A loop asparagine, met by both a methionine and a glutamine from the binder, was the most distinctive residue of this site. It belongs to the target, a flavin reductase like domain-containing protein from unclassified Elusimicrobiota. All structures and binding effects here were computed, and none was measured.

Target sequence: MVQERKKIIDAVNKITYGLYVLSSVSNDGKINGQICNTIFQITSIPLRVAVGINKQNYTFELIKESGVFAINVLKQSQIDFVPIFGLKSGRTMNKFENLKYHPGFTKSPILDDILSWMECKIVSGMTADCGTHTLFIADVVDGFTVSNEEPLTYKYYRDSRTK

Starting 64-residue minibinder: DFDLDFSGMDNEELMDQFLERMEEAGLDEDEAELLEMFFVQIDMTPEQFREYLKRFWDELAENQ

In silico complex, binder last:
């Protein structure tokens, strides 16, 4: 009847997401990245983003240590990045081994061939513990648009898996 | 029931096995869709991912 779990889940599944590579660096120069779709711009003045990151992920440790990260906005044509950055561990492999990238201002690795990127610094005192995930609020401190292709979305990725 | 031996699997295999077991246990399609959205954001070892999946399983069992 009225408030079934199925109705609630269906409603939540209407949220739309991009697909990004969230990348960071440790204080001693180790780099990593992961797929992240729990990203949105939270404010325009100041220019800030919010990111939700699983506490067990290696990229979480890098971001927590250094306080910096980059958001790599992927092109629709880069769907093959998902198995690499979203299903493998940077604890046991170098995800950037066969990719072209450069360190940004924050030293976070930025992929060369993407749609756009932005570099971010965690805003002290605005972090929230959400259980399995931490919500970081960060200032956008640099950014650039590399191409004009279509952005990769979670819907596009999911549709490609089912057919 | 999360007692299956997942040793030796990579994260994609663990994800697929977990979703199959959830479907066999009556997880509806929309629930699986929610979980899959989080499973593509994994940057952890297979041992850590097994622990993460066990947490989901235990939570679902507690709800029903």
């Amino acid at each position: 009847m009225v408030q079934e779990r199925k109705k609630i889940i269906d409603a939540v599944n209407k949220i739309t997401y991009g697909l990004y590579v969230l990348s960071s660096v440790s204080n001693d120069g180790k780099i990593n990245g992961q797929i992240c779709n729990t990203i949105f711009q939270i404010t325009s003045i100041p220019l800030r983003v919010a990111v939700g990151i699983n506490k067990q992920n290696y990229t979480f440790e890098l971001i927590k240590e250094s306080g910096v990260f980059a958001i790599n906005v992927l092109k629709q044509s880069q769907i093959d990045f998902v198995p690499i950055f979203g299903l493998k561990s940077g604890r046991t492999m170098n995800k950037f081994e066969n990719l072209k990238y450069h360190p940004g201002f924050t030293k976070s690795p930025i992929l060369d061939d993407i749609l756009s990127w932005m570099e971010c610094k965690i805003v002290s005192g605005m972090t929230a513990d959400c259980g399995t995930h931490t919500l970081f609020i960060a200032d956008v401190v640099d950014g650039f648009t590399v191409s004009n292709e279509e952005p990769l979305t979670y819907k596009y990725y999911r549709d490609s898996r089912t057919k | 029931d999360f007692d299956l031996d997942f040793s030796g699997m990579d994260n994609e295999e663990l994800m697929d096995q977990f979703l199959e077991r959830m479907e066999e246990a009556g997880l509806d399609e929309d629930e699986a869709e929610l979980l899959e959205m989080f499973f593509v954001q994994i940057d952890m070892t297979p041992e850590q991912f097994r622990e993460y999946l066990k947490r989901f399983w235990d939570e679902l069992a507690e709800n029903q």

The binder's second helix ran from target Ile9 past that asparagine, Asn37, and the following loop lay beside target Asn57 and Tyr58. Each mutant carried one swap and was compared with the current lead, initially the starting design.

The first mutant, D30S, came back with predicted affinity about level. Binder Asp30, in the second helix, had sat near the like charge of target Asp10. Serine replaced that repulsion with a hydrogen bond and kept the backbone bond to target Asn13, but lost the contact with target Ile9. The changes may have offset each other, and Asp30 stayed.

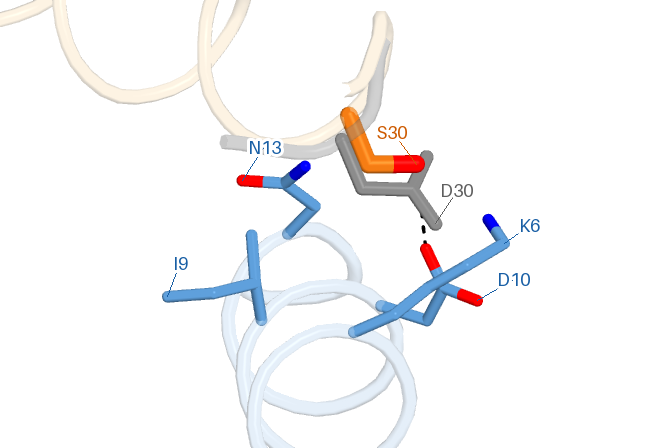
D30S beside target Lys6, Ile9, Asp10 and Asn13, with the old side chain gray, the new one orange and target residues blue. The close-ups each come from a single predicted structure, whose polar contacts are dashed; the discussion ignores those that don't recur across predictions.

L34M yielded a tighter binder in the model and became the current lead. Both leucine and methionine rested against target Ile9 from the second helix, so the local contacts did not explain the gain. Elsewhere, binder Gln41 added a backbone hydrogen bond to target Gln34, and binder Glu36 paired with target Arg161. Possibly the flexible, unbranched methionine let the helix settle better.

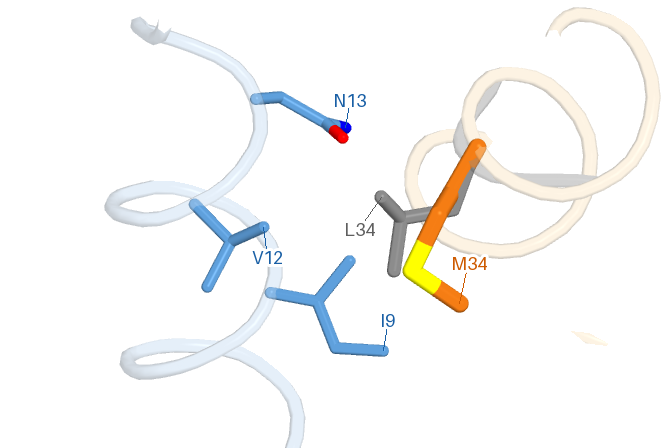
L34M with target Ile9, Val12 and Asn13.

Q41L was predicted to lower affinity sharply and was dropped. Binder Gln41, at the end of the second helix, had lain against target Ile35, Cys36 and Asn37, hydrogen bonding to Thr38 and to the side chain and backbone of Asn37. The mutant could not be placed reliably on the target. Leucine has similar bulk but no amide, which suggests that this spot needed polar partners.

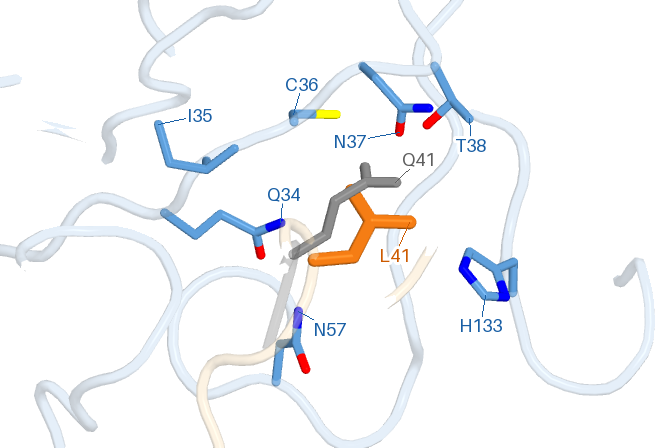
Q41L among target Gln34, Ile35, Cys36, Asn37, Thr38, Asn57 and His133.

With V40I, the modelled interaction kept roughly the strength of the current lead. Binder Val40, one residue earlier, had touched target Tyr157, and the larger isoleucine also reached Val82 and Tyr154. There was apparently room for another methyl group but little reward for it, so valine remained.

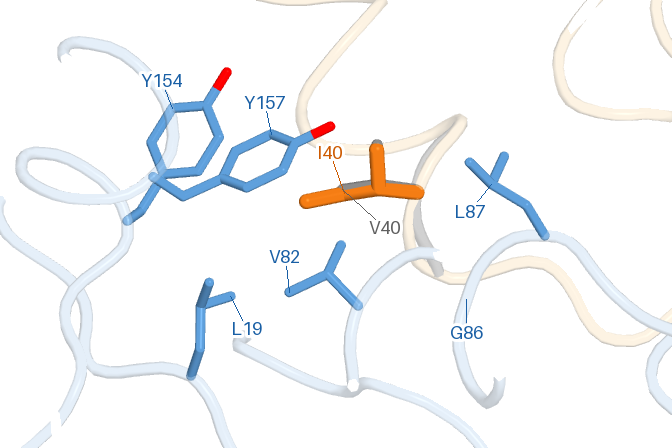
V40I with nearby target residues, including Val82, Tyr154 and Tyr157.

Given M34S, the model expected diminished binding, and the methionine was kept. Serine only grazed target Ile9 and Asn13, and the backbone bond from binder Gln41 to target Gln34 disappeared. A short polar side chain probably left too much of the hydrophobic Ile9 uncovered.

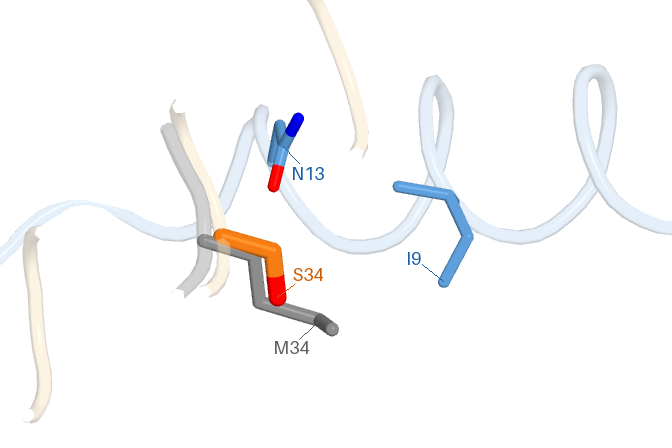
M34S facing target Ile9 and Asn13.

Predicted affinity for N11M was essentially flat. In the first helix, binder Asn11 had hydrogen bonded to the backbone of target Leu87, whereas methionine made a nonpolar contact with that residue. Binder Ile42 gained backbone bonds to target Leu87 and Lys88, while binder Asp16 and Glu36 lost their salt bridges to target Arg161. It looked like an even trade and was not carried forward.

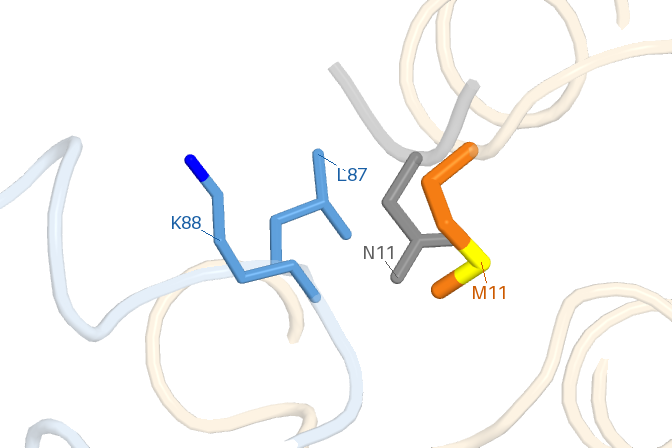
N11M next to target Leu87 and Lys88.

Applying M34F gave a looser binder in the prediction, so Met34 stayed. Phenylalanine touched more of the target, adding Val12 and Asn13 to Ile9. However, binder Gln41 again lost its backbone bond to target Gln34, and binder Gln48 no longer rested against target Arg91. The rigid ring may have nudged the helix out of its best position, costing more than the added contact was worth.

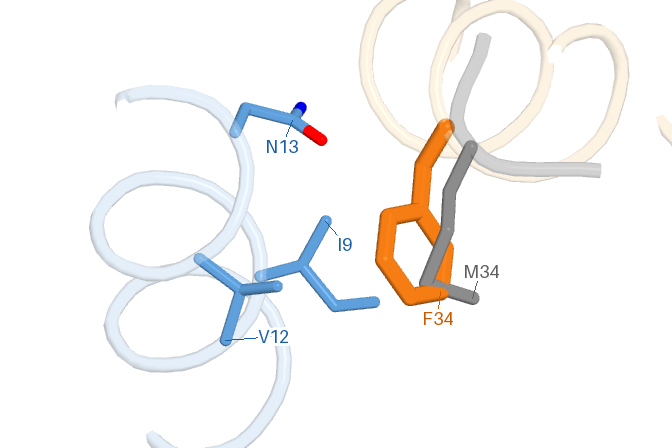
M34F against target Ile9, Val12 and Asn13.

D43I registered as strongly affinity-lowering in the model and was discarded. Binder Asp43, in the loop after the second helix, had hydrogen bonded to target Asn32 and Thr59 and to the backbones of Tyr58, Thr59 and Gly90. It had also formed a salt bridge with target Lys95. No dependable complex emerged with isoleucine, most likely because a hydrocarbon cannot replace a carboxylate surrounded by hydrogen bond donors and a positive charge.

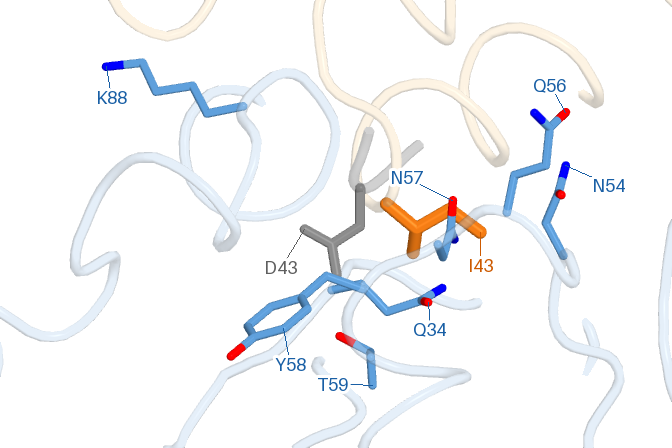
D43I laid onto the earlier design's pose, with target residues including Gln34, Asn57, Tyr58 and Thr59.

The computed interaction of D30P gained strength, and this mutant took over as the current lead, with Met34 retained. Proline removed the negative charge near target Asp10, nestled against Lys6, Ile9 and Asp10, and preserved the backbone bond to Asn13. Serine had also removed the charge without a net benefit, so the ring's nonpolar contact probably mattered. Proline also tends to suit a helix's first turn, where this residue sat.

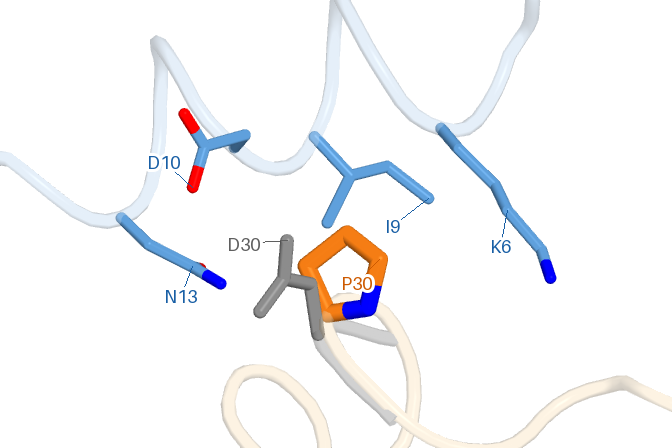
D30P with target Lys6, Ile9, Asp10 and Asn13.

For D1G, expected binding was practically unaltered. Neither aspartate nor glycine at the binder's N-terminus made a lasting target contact. Binder Asp28 lost its salt bridge to target Lys6 and binder Tyr52 its contact with target Thr132, at no evident cost. The swap was not kept.

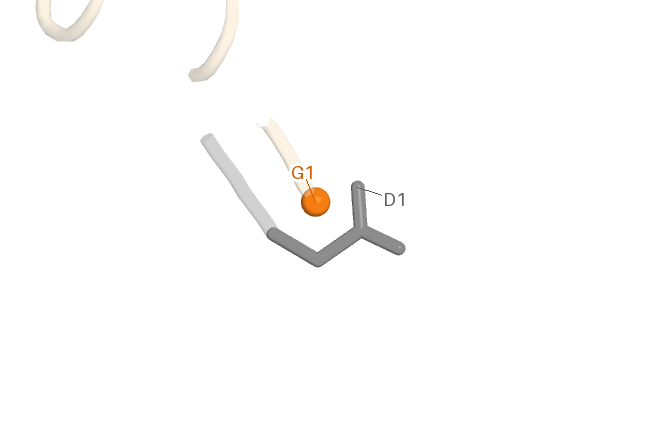
D1G, with no target residue near enough to draw.

N63S also left predicted affinity about where it was. This position, at the end of the third helix, stayed clear of the target with either side chain, which probably explains the indifference. The current lead kept its asparagine.

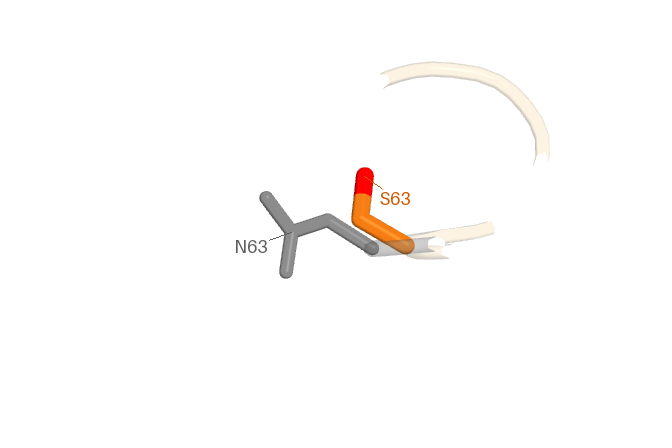
N63S, with no target residue close enough to show.

M37L produced a far looser binder in the model and was rejected. Binder Met37, in the second helix, had fitted against target Tyr17, Asn37 and Tyr154, with backbone hydrogen bonds to the last two. Leucine kept all of these, so they did not account for the drop. Nearby, though, binder Glu33 lost its salt bridge to target Arg158, binder Val40 left target Ile35, and binder Gln41 lost its backbone bond to target Gln34. Branched leucine may have fitted the space differently enough to disturb its neighbours.

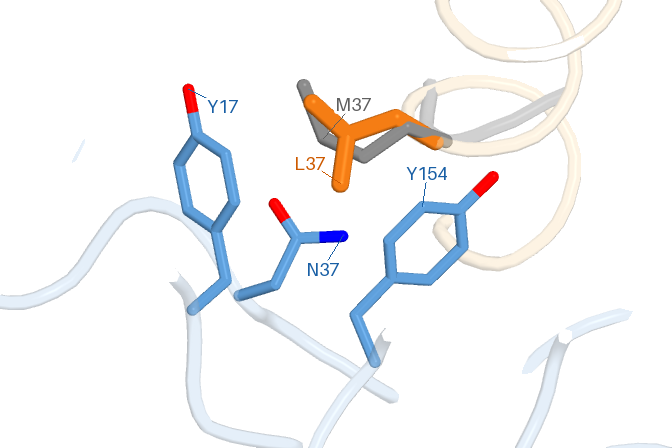
M37L among target Tyr17, Asn37 and Tyr154.

Mutant E33H was predicted to be affinity-lowering and was set aside. Binder Glu33, a turn earlier in the same helix, had touched target Asn13 and formed a salt bridge with target Arg158. Histidine still reached both residues but gave up the charge pair, the likely source of the loss.

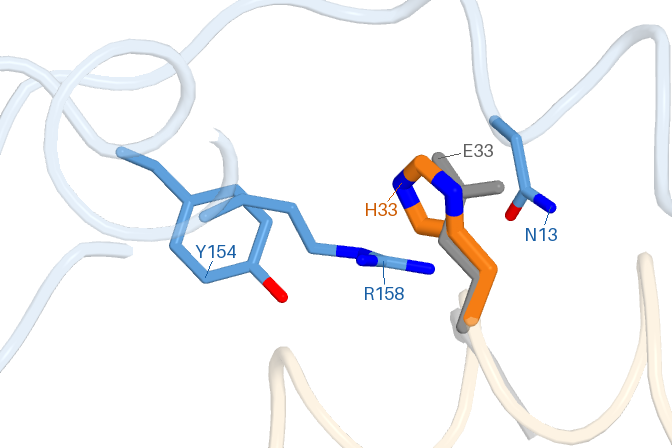
E33H near target Asn13, Tyr154 and Arg158.

The modelled interaction of M44K lost a great deal of strength against the current lead, which stood. Binder Met44, in the loop, had lain against target Asn54 and Gln56, and lysine gave no trustworthy binding arrangement. Although those neighbours are polar, they are uncharged, so lysine may have had to shed water without finding a compensating charge.

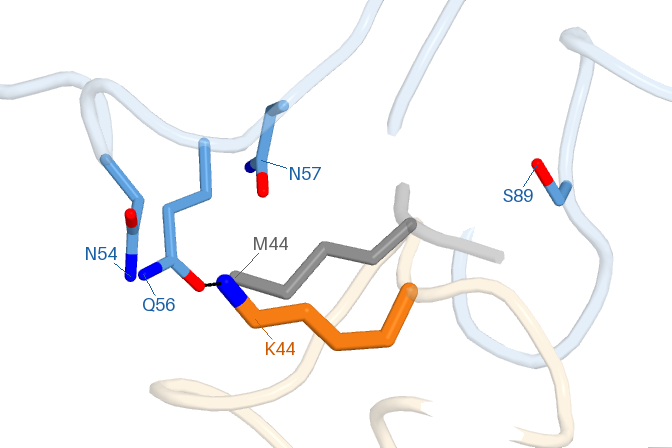
M44K with target Asn54, Gln56, Asn57 and Ser89.

With E33Y, the model expected weaker binding, and glutamate was retained. Tyrosine touched target Asn13 and Arg158, added contact and a backbone bond with Tyr154, and lost the salt bridge. Binder Glu36 picked up salt bridges to target Arg158 and Arg161, but that did not make up the difference. Together with histidine, this suggested that position 33 itself was best left acidic.

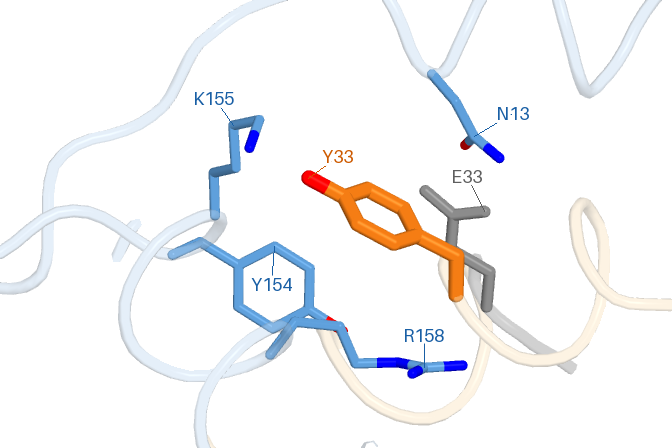
E33Y beside target Asn13, Tyr154, Lys155 and Arg158.

D43F sent predicted affinity steeply down and was not adopted. As with isoleucine, no reliable complex was found. Phenylalanine could supply neither the aspartate's side-chain hydrogen bonds around target Thr59 nor its salt bridge to Lys95. Both nonpolar shapes fared badly, which pointed to the missing carboxylate as the common cause.

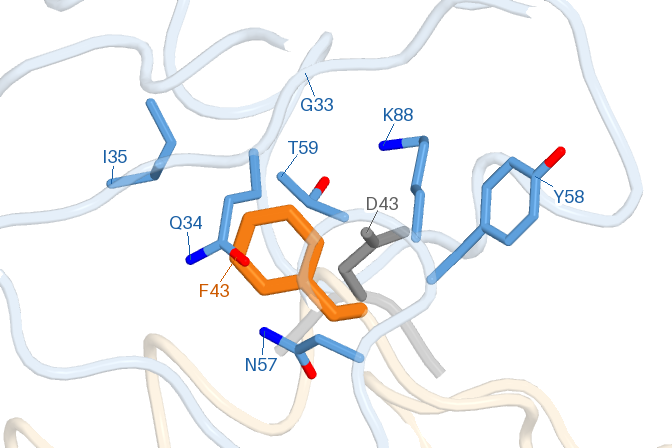
D43F laid onto the earlier design's pose, with target residues including Gln34, Ile35, Asn57, Tyr58 and Thr59.

The best design overall combined L34M and D30P. It was predicted to bind better than the start, with a confidently modelled interface.

Final sequence: DFDLDFSGMDNEELMDQFLERMEEAGLDEPEAEMLEMFFVQIDMTPEQFREYLKRFWDELAENQ

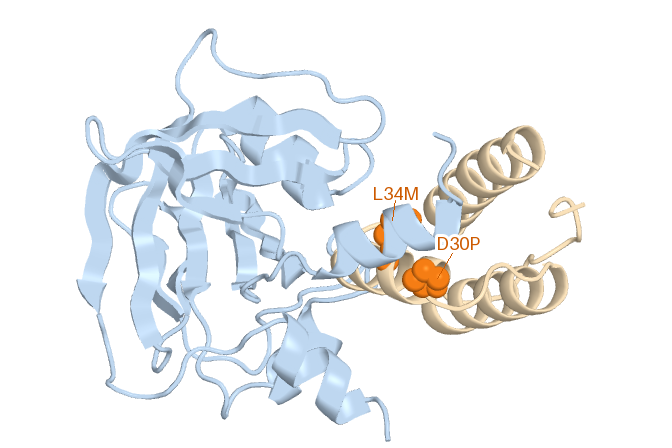
The final complex, with the target pale blue, the binder pale orange and the side chains that differ from the start as orange spheres.

For this target, the predictions favored an interface carried by the binder's second helix and the loop after it. They favored an amide at Gln41 for target Asn37 and Thr38, and a carboxylate at Asp43 for the polar pocket around target Thr59 and Lys95. Methionine was preferred at binder position 37, against target Tyr17 and Tyr154, and at 44, against target Asn54 and Gln56, though only one alternative was tried at each. Around target Ile9, they favored proline at binder position 30 and a flexible hydrophobic chain at 34, with an acid at 33 facing target Arg158. The swaps at binder positions 1, 11, 40 and 63 made little difference. The choices to avoid, by these predictions, were nonpolar residues at 41 or 43, leucine at 37, lysine at 44, aromatic rings at 33 or 34, and a small polar residue at 34.